# Side-chain swaps in a minibinder against a Salinigranum regulator

The target is a winged helix-turn-helix transcriptional regulator from Salinigranum.

Target sequence: MTLDTDQQAAWHDLADVLGAKYAPHVLFALDADDRRFSNLRRELDVTSSTLSRRLDALSCRGLVSRRVAATSPPTTWYTLTDAGRDVVAALSTIDDRARVVPCGDGTCAHLSSPASLDCCD

Starting binder sequence: MTLKEVLKQMLELFEEYAKDDNSEEVKKMIKLGKKLLKKDDLTLKDVKKYASAMFKFGEETNSNAAFNAFDLAWELIEKYEKEQ

The predicted pose of the binder on its target:
């Protein structure tokens, strides 16, 4: 498969948003069910400021949306967009099959040189 | 947890999110919250009114930070009420 210029830009954008700390975790949590901010904060054990920034990034990039339920008081819910669901489906395929070798467990020995640099630095 | 602690947590979330935002709308919300924190006779009604203002601010500006602060504040308000 060969990527054209527009596809390359799209993949760069996706990599930027998914590479942020907790971004995939938020997406997987929302795949299970719609969530309130406080639900996500407890479930992911993440600071409020970090979670707020992740939700902003995911919303800005069109993977997550916010809705307001007409309750008393009003409640705000986060949900996956159609694009967000497609991304999670793709990520789920990876999670089942491939495991990235963790840094520092010795399997980085695939490098032919025991250089002064760690393979993960 | 006290009412001042609830309000302080709500304000801290909003301040951290908005720390590089100099818009007048953000400044007004922060100023209001700080004024309430200095009130000697802070009431649950005061805290609920600020939470409602935060929700309305979120609606007017489409601000996730305001909605997130409201959700956190209301959860803490409910916990406070349960403990009373």
């Amino acid at each position: 498969m060969t990527l054209d210029t527009d596809q390359q830009a799209a993949w760069h954008d996706l990599a930027d948003v998914l590479g942020a700390k907790y971004a995939p975790h938020v997406l997987f949590a929302l795949d299970a069910d719609d969530r309130r901010f406080s639900n996500l904060r407890r479930e992911l054990d993440v600071t409020s400021s970090t979670l707020s920034r992740r939700l902003d990034a995911l919303s800005c990039r069109g993977l997550v949306s916010r809705r307001v339920a007409a309750t008393s008081p009003p409640t705000t819910w986060y949900t996956l967009t159609d694009a967000g669901r497609d991304v999670v489906a793709a990520l789920s395929t990876i999670d089942d099959r491939a495991r990235v070798v963790p840094c520092g467990d010795g399997t980085c020995a695939h490098l032919s040189s025991p250089a002064s640099l760690d393979c993960c630095d | 947890m006290t009412l001042k602690e609830v309000l302080k947590q709500m304000l801290e979330l909003f301040e951290e999110y908005a720390k590089d935002d100099n818009s007048e709308e953000v400044k007004k919300m922060i100023k209001l919250g700080k004024k309430l924190l200095k009130k000697d006779d802070l009431t649950l009604k005061d805290v609920k009114k600020y939470a409602s203002a935060m929700f309305k601010f979120g609606e007017e500006t489409n601000s996730n930070a305001a909605f997130n602060a409201f959700d956190l504040a209301w959860e803490l308000i409910e916990k406070y009420e349960k403990e009373q």

All structures and outcomes here are computed rather than measured, and real binding may differ.

## Step 1: Asn64→Gln

With Asn64→Gln, the binder likely ranks far below the baseline, which for now is the starting design. Asn64, in binder helix 4, hydrogen-bonds to the target's Asp56 and Arg66. Glutamine keeps the amide but adds a carbon, and the complex can no longer be modelled confidently. These bonds may need the shorter reach.

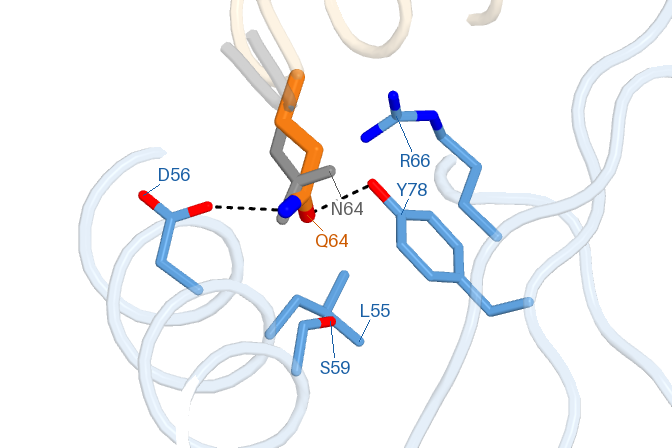
Asn64→Gln near target Asp56 and Arg66, with the old side chain gray, the new one orange and target residues blue. Each close-up shows one of several predicted models, with close polar atoms joined by dashes; the text goes by what most predictions agree on, which may be fewer bonds.

## Step 2: Leu13→Lys and Asn68→Asp

If we introduce Leu13→Lys and Asn68→Asp, we expect looser binding. Leu13, in helix 1, rests against the target's Phe37 and Ser48, while Asn68, in helix 4, touches Phe37 and hydrogen-bonds to target Ser52 and Tyr78. The pair brings two charges near an aromatic ring, but with no reliable modelled arrangement, neither swap can be singled out.

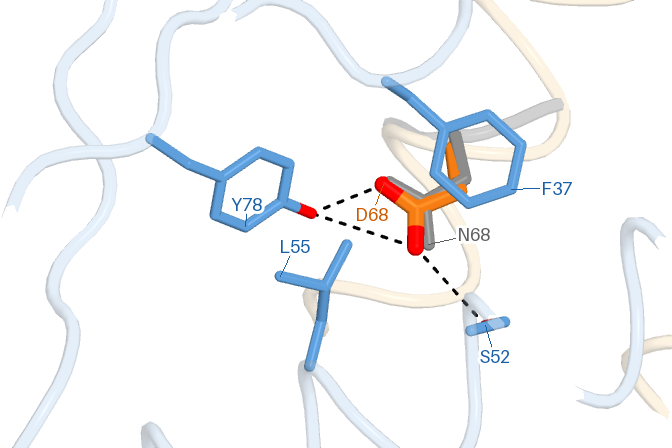
Asn68→Asp near target Phe37, Ser52 and Tyr78.

## Step 3: Asn68→Thr

Asn68→Thr leaves the binder's predicted hold on the target much looser, with its placement uncertain. Threonine is shorter than asparagine and branches next to the backbone, so it probably cannot reach both Ser52 and Tyr78 on the target.

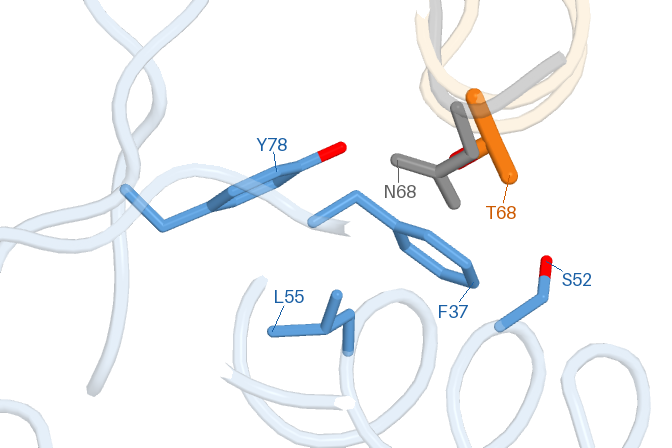
Asn68→Thr beside target Phe37, Ser52 and Tyr78.

## Step 4: Asp71→Asn

With Asp71→Asn, the binder likely ranks below the baseline. Asp71, in helix 4, forms a salt bridge with the target's Arg36, touches Phe37 and hydrogen-bonds to Ser38's side chain and backbone. Asparagine has a similar shape but no charge, which may explain the drop, although the variant's structure is too uncertain to show its contacts.

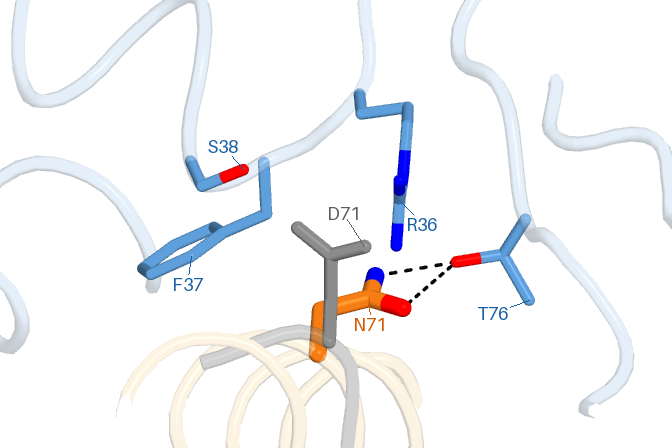
Asp71→Asn near target Arg36, Phe37 and Ser38.

## Step 5: Glu75→Asp

Introducing Glu75→Asp gives tighter predicted binding. Glu75, in helix 4, hydrogen-bonds to the target's Ser38 and pairs with Arg42. Aspartate simply rests against Ser38 but forms salt bridges with both Arg41 and Arg42, so the shorter acid seems better placed among these positive charges. Binder Leu72 also gains contact with Arg41, while binder Phe70 loses target Pro73. Asp75 joins the baseline.

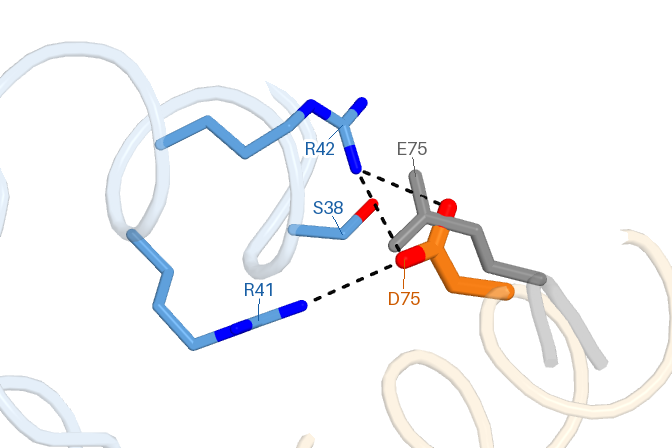
Glu75→Asp with target Ser38, Arg41 and Arg42.

## Step 6: Leu13→Glu

Leu13→Glu greatly loosens the modelled hold. Glutamate finds a salt bridge with the target's Arg41 and a hydrogen bond to Ser48, but gives up leucine's contact with Phe37. Elsewhere, binder Glu16 loses its salt bridge to target Arg53, and binder Asn62 its hydrogen bond to target Arg66. The new polar bonds apparently cannot make up for these losses.

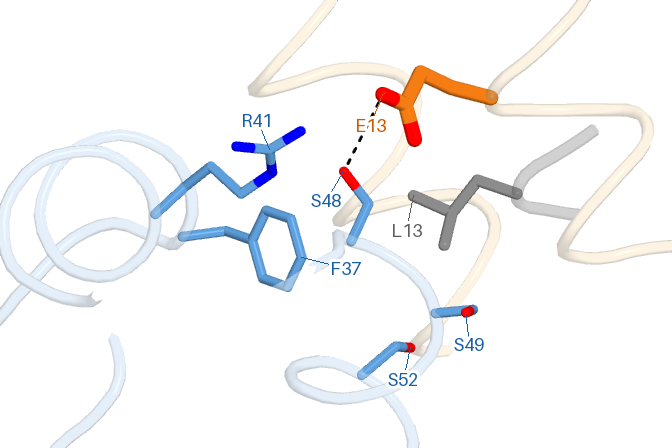
Leu13→Glu among target Phe37, Arg41 and Ser48.

## Step 7: Leu13→Ile

With Leu13→Ile, the binder likely ranks above the baseline. Isoleucine keeps the contacts with the target's Phe37 and Ser48 and adds Ser52. Along helix 1, Gln9 gains a hydrogen bond to target Ser48, and Glu16 settles against target Arg53. A nonpolar side chain of the same size but different branching may seat this helix better. Ile13 is carried forward.

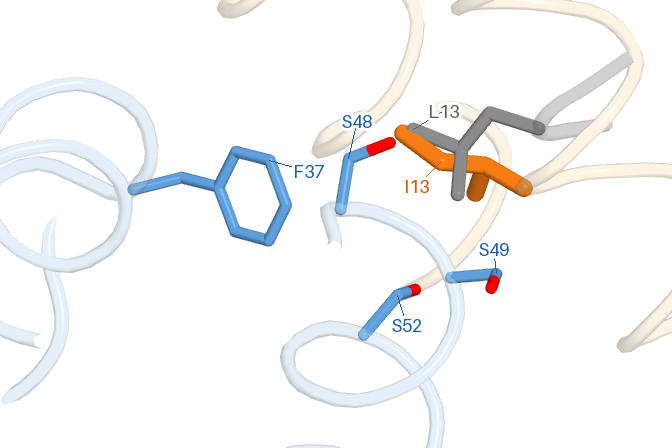
Leu13→Ile against target Phe37, Ser48 and Ser52.

## Step 8: Phe70→Tyr and Trp74→Leu

If we introduce Phe70→Tyr and Trp74→Leu, we expect tighter binding. Both sit in helix 4, facing a target loop. Tyr70 lies against the target's Pro74, as phenylalanine does, and adds a hydrogen bond to its backbone, plausibly through the new hydroxyl. Leu74 keeps tryptophan's contact with target Pro73 using less bulk.

Binder Asn64 also gains a hydrogen bond to target Tyr78, while the Gln9–Ser48 and Ile13–Ser52 contacts from step 7 fade. Both swaps enter the baseline, and the credit cannot be divided between them.

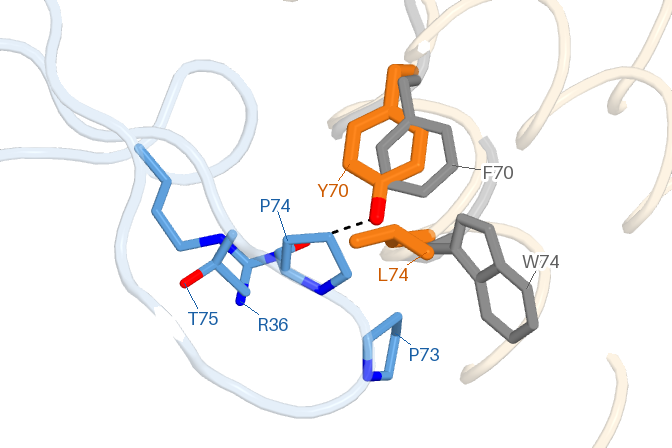
Phe70→Tyr and Trp74→Leu beside target Pro73 and Pro74.

## Step 9: Asp71→Asn

On this baseline, Asp71→Asn leaves the predicted hold looser. Asparagine still touches the target's Arg36 and Phe37, keeps both hydrogen bonds to Ser38 and adds one to Phe37's backbone. The salt bridge with Arg36 is gone, however. Together with step 4, this suggests that the negative charge itself matters.

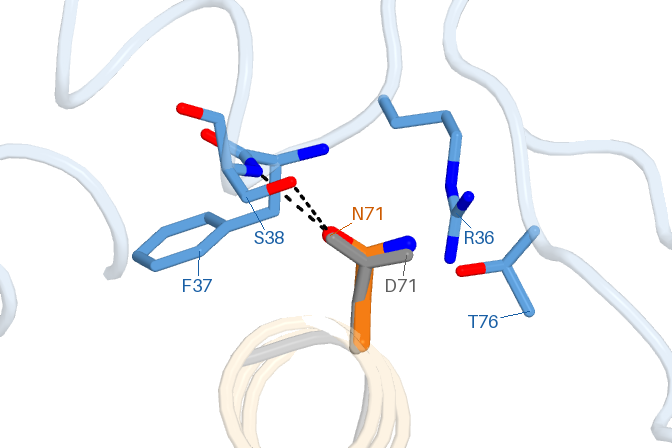
Asp71→Asn with target Arg36, Phe37 and Ser38.

## Step 10: Glu12→Gln and Glu16→Asp

With Glu12→Gln and Glu16→Asp, the binder likely ranks alongside the baseline. In helix 1, residue 12 only grazes the target's Ser49 in either form. Asp16 loses glutamate's contact with Ser49 but keeps the salt bridge to target Arg53, which either acid seems able to supply. Neither swap is kept.

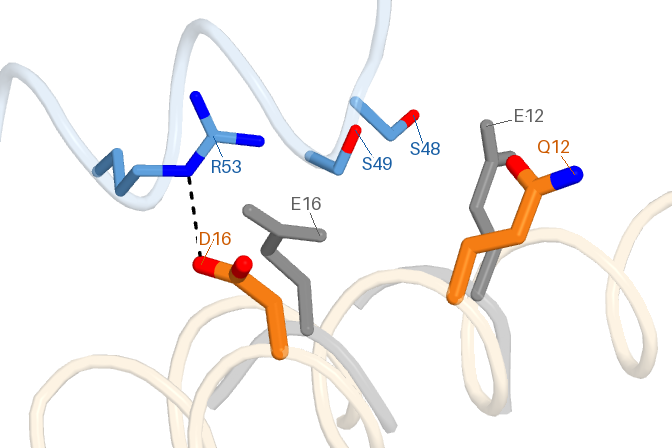
Glu12→Gln and Glu16→Asp near target Ser49 and Arg53.

## Step 11: Asn68→Asp

Introducing Asn68→Asp alone gives steady predicted binding, so the baseline stays. Aspartate retains the contact with the target's Phe37 and the hydrogen bonds to Ser52 and Tyr78, though binder Asn64 loses its bond to Tyr78. Given threonine's result, shape seems to count more than charge here. This also points to Lys13 as the problem in step 2, although the baseline has since changed.

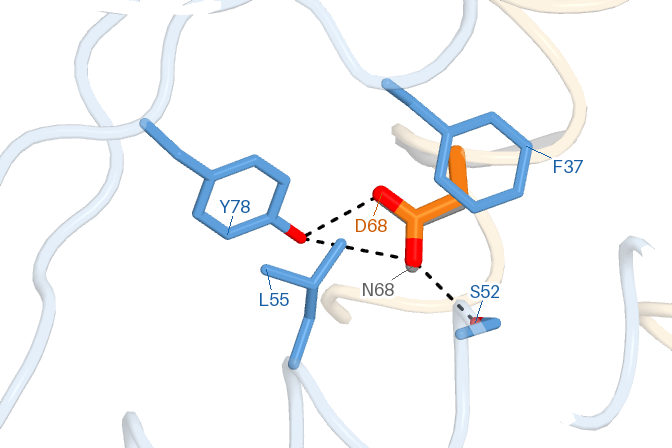
Asn68→Asp among target Phe37, Ser52 and Tyr78.

## Step 12: Lys49→Glu

Lys49→Glu leaves the modelled hold about as it was and is not adopted. Neither side chain makes a lasting contact with the target from this spot in helix 3, which probably explains why reversing the charge matters so little.

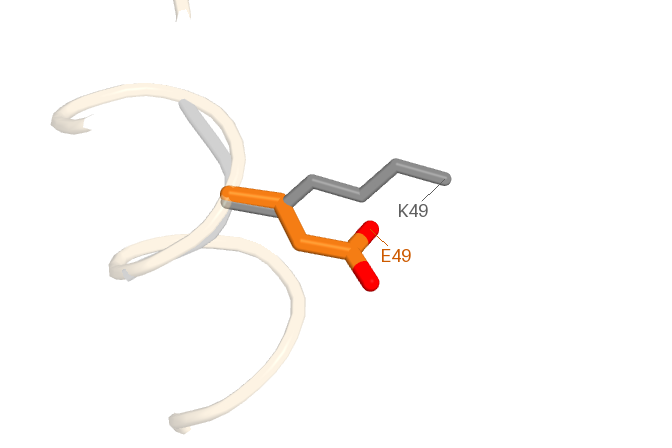
Lys49→Glu, with no target residue close enough to draw.

## Step 13: Phe67→Gln

With Phe67→Gln, the binder likely ranks level with the baseline. From helix 4, both side chains lie against the target's Arg66 and Thr76, so an aromatic ring appears unnecessary for this contact. Binder Asn64 again loses its bond to target Tyr78 with little apparent cost. Phe67 stays.

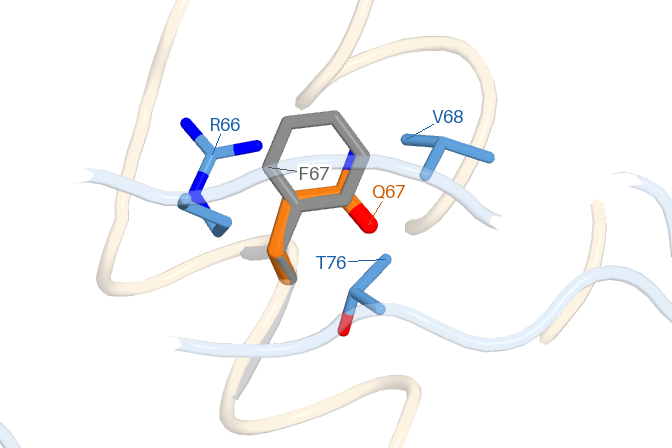
Phe67→Gln next to target Arg66 and Thr76.

## Step 14: Ile13→Ala

If we introduce Ile13→Ala, we expect looser binding. Alanine's single methyl group loses the target's Phe37 and only brushes Ser48. Binder Tyr17 picks up contacts with target Ser52, Arg53 and Asp56, but these evidently do not compensate. Position 13 seems to need bulk as well as nonpolar character.

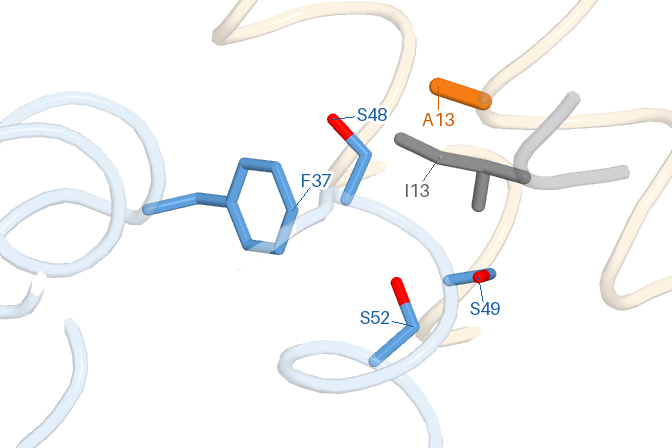
Ile13→Ala facing target Phe37 and Ser48.

## Step 15: Ala65→Ser

Ala65→Ser leaves the predicted hold essentially unchanged, and alanine stays. In helix 4, a glancing contact with the target's Ser52 becomes a hydrogen bond. A hydroxyl must give up water to form such a bond, which may be why there is no clear gain.

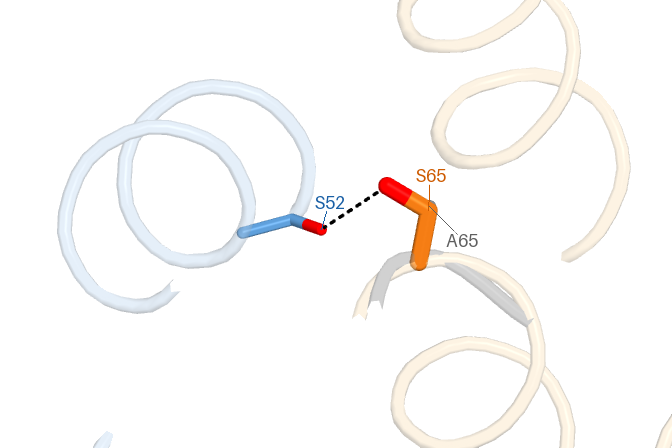
Ala65→Ser beside target Ser52.

## Step 16: Phe55→Asn and Asp71→Tyr

With Phe55→Asn and Asp71→Tyr, the binder likely ranks far below the baseline, and no dependable arrangement emerges. Phe55, in helix 3, covers the target's Val68 and Pro74, a nonpolar patch that a small amide should suit poorly. Tyr71 removes the charge that pairs with target Arg36 and adds a bulky ring. Either swap, or both, could cause the large drop.

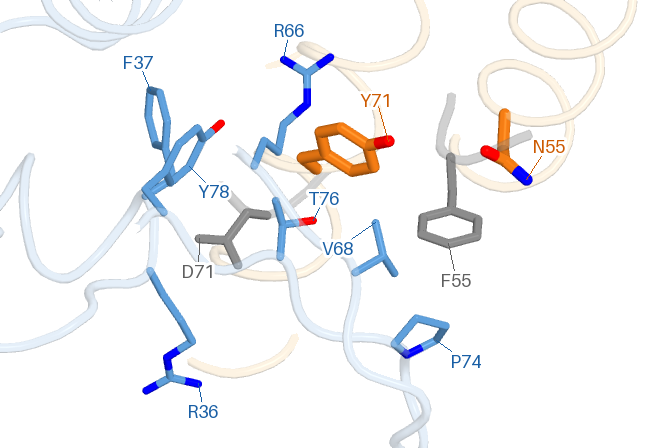
Phe55→Asn and Asp71→Tyr with target Arg36, Phe37, Val68 and Pro74.

## Step 17: Lys79→Arg

Introducing Lys79→Arg gives steady predicted binding. Lys79, in helix 4, sits near the target's Arg42, which is also positive. Arginine keeps the charge and makes no persistent target contact, so it seems to offer nothing new, and lysine stays.

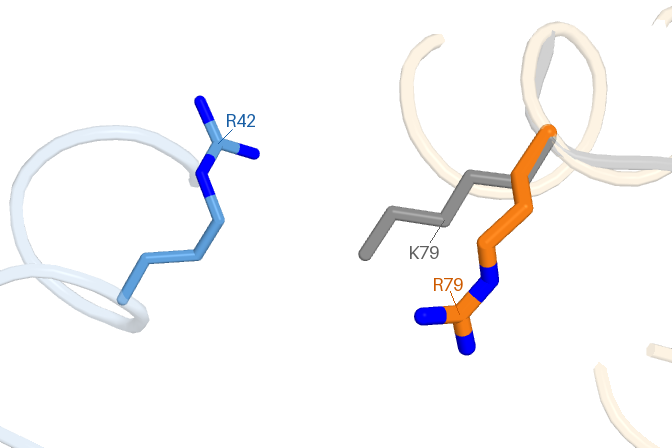
Lys79→Arg near target Arg42.

## The final design

The best design is the baseline from step 8, carrying Leu13→Ile, Phe70→Tyr, Trp74→Leu and Glu75→Asp. It is predicted to bind far better than the start, with a confidently modelled interface.

Final binder sequence: MTLKEVLKQMLEIFEEYAKDDNSEEVKKMIKLGKKLLKKDDLTLKDVKKYASAMFKFGEETNSNAAFNAYDLALDLIEKYEKEQ

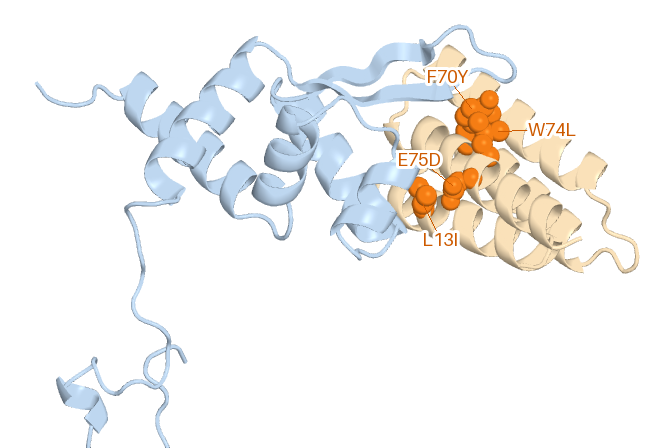
The final complex, with the target pale blue, the binder pale orange and side chains that differ from the start as orange spheres.

## What this target wants from a binder

The predictions favor acids facing the target's arginines: aspartate at binder position 71 for Arg36, aspartate at 75 for Arg42, and an acid at 16 for Arg53, which binder Asp20 also pairs with.

They favor a bulky nonpolar residue at binder position 13 against target Phe37, with isoleucine the best of those tried. Binder Tyr70 and Leu74 together suit the target's Pro73–Pro74 loop, and binder Phe55, never changed alone, covers target Val68 and Pro74.

The hydrogen-bonding positions appear to need the right reach: asparagine at binder position 64 for target Asp56 and Arg66, and asparagine or aspartate at 68 for target Ser52 and Tyr78. Binder positions 12, 49, 65, 67 and 79 tolerate the swaps tried.

The predictions argue against a charged or tiny side chain at 13, glutamine at 64, threonine at 68 and removing the charge at 71.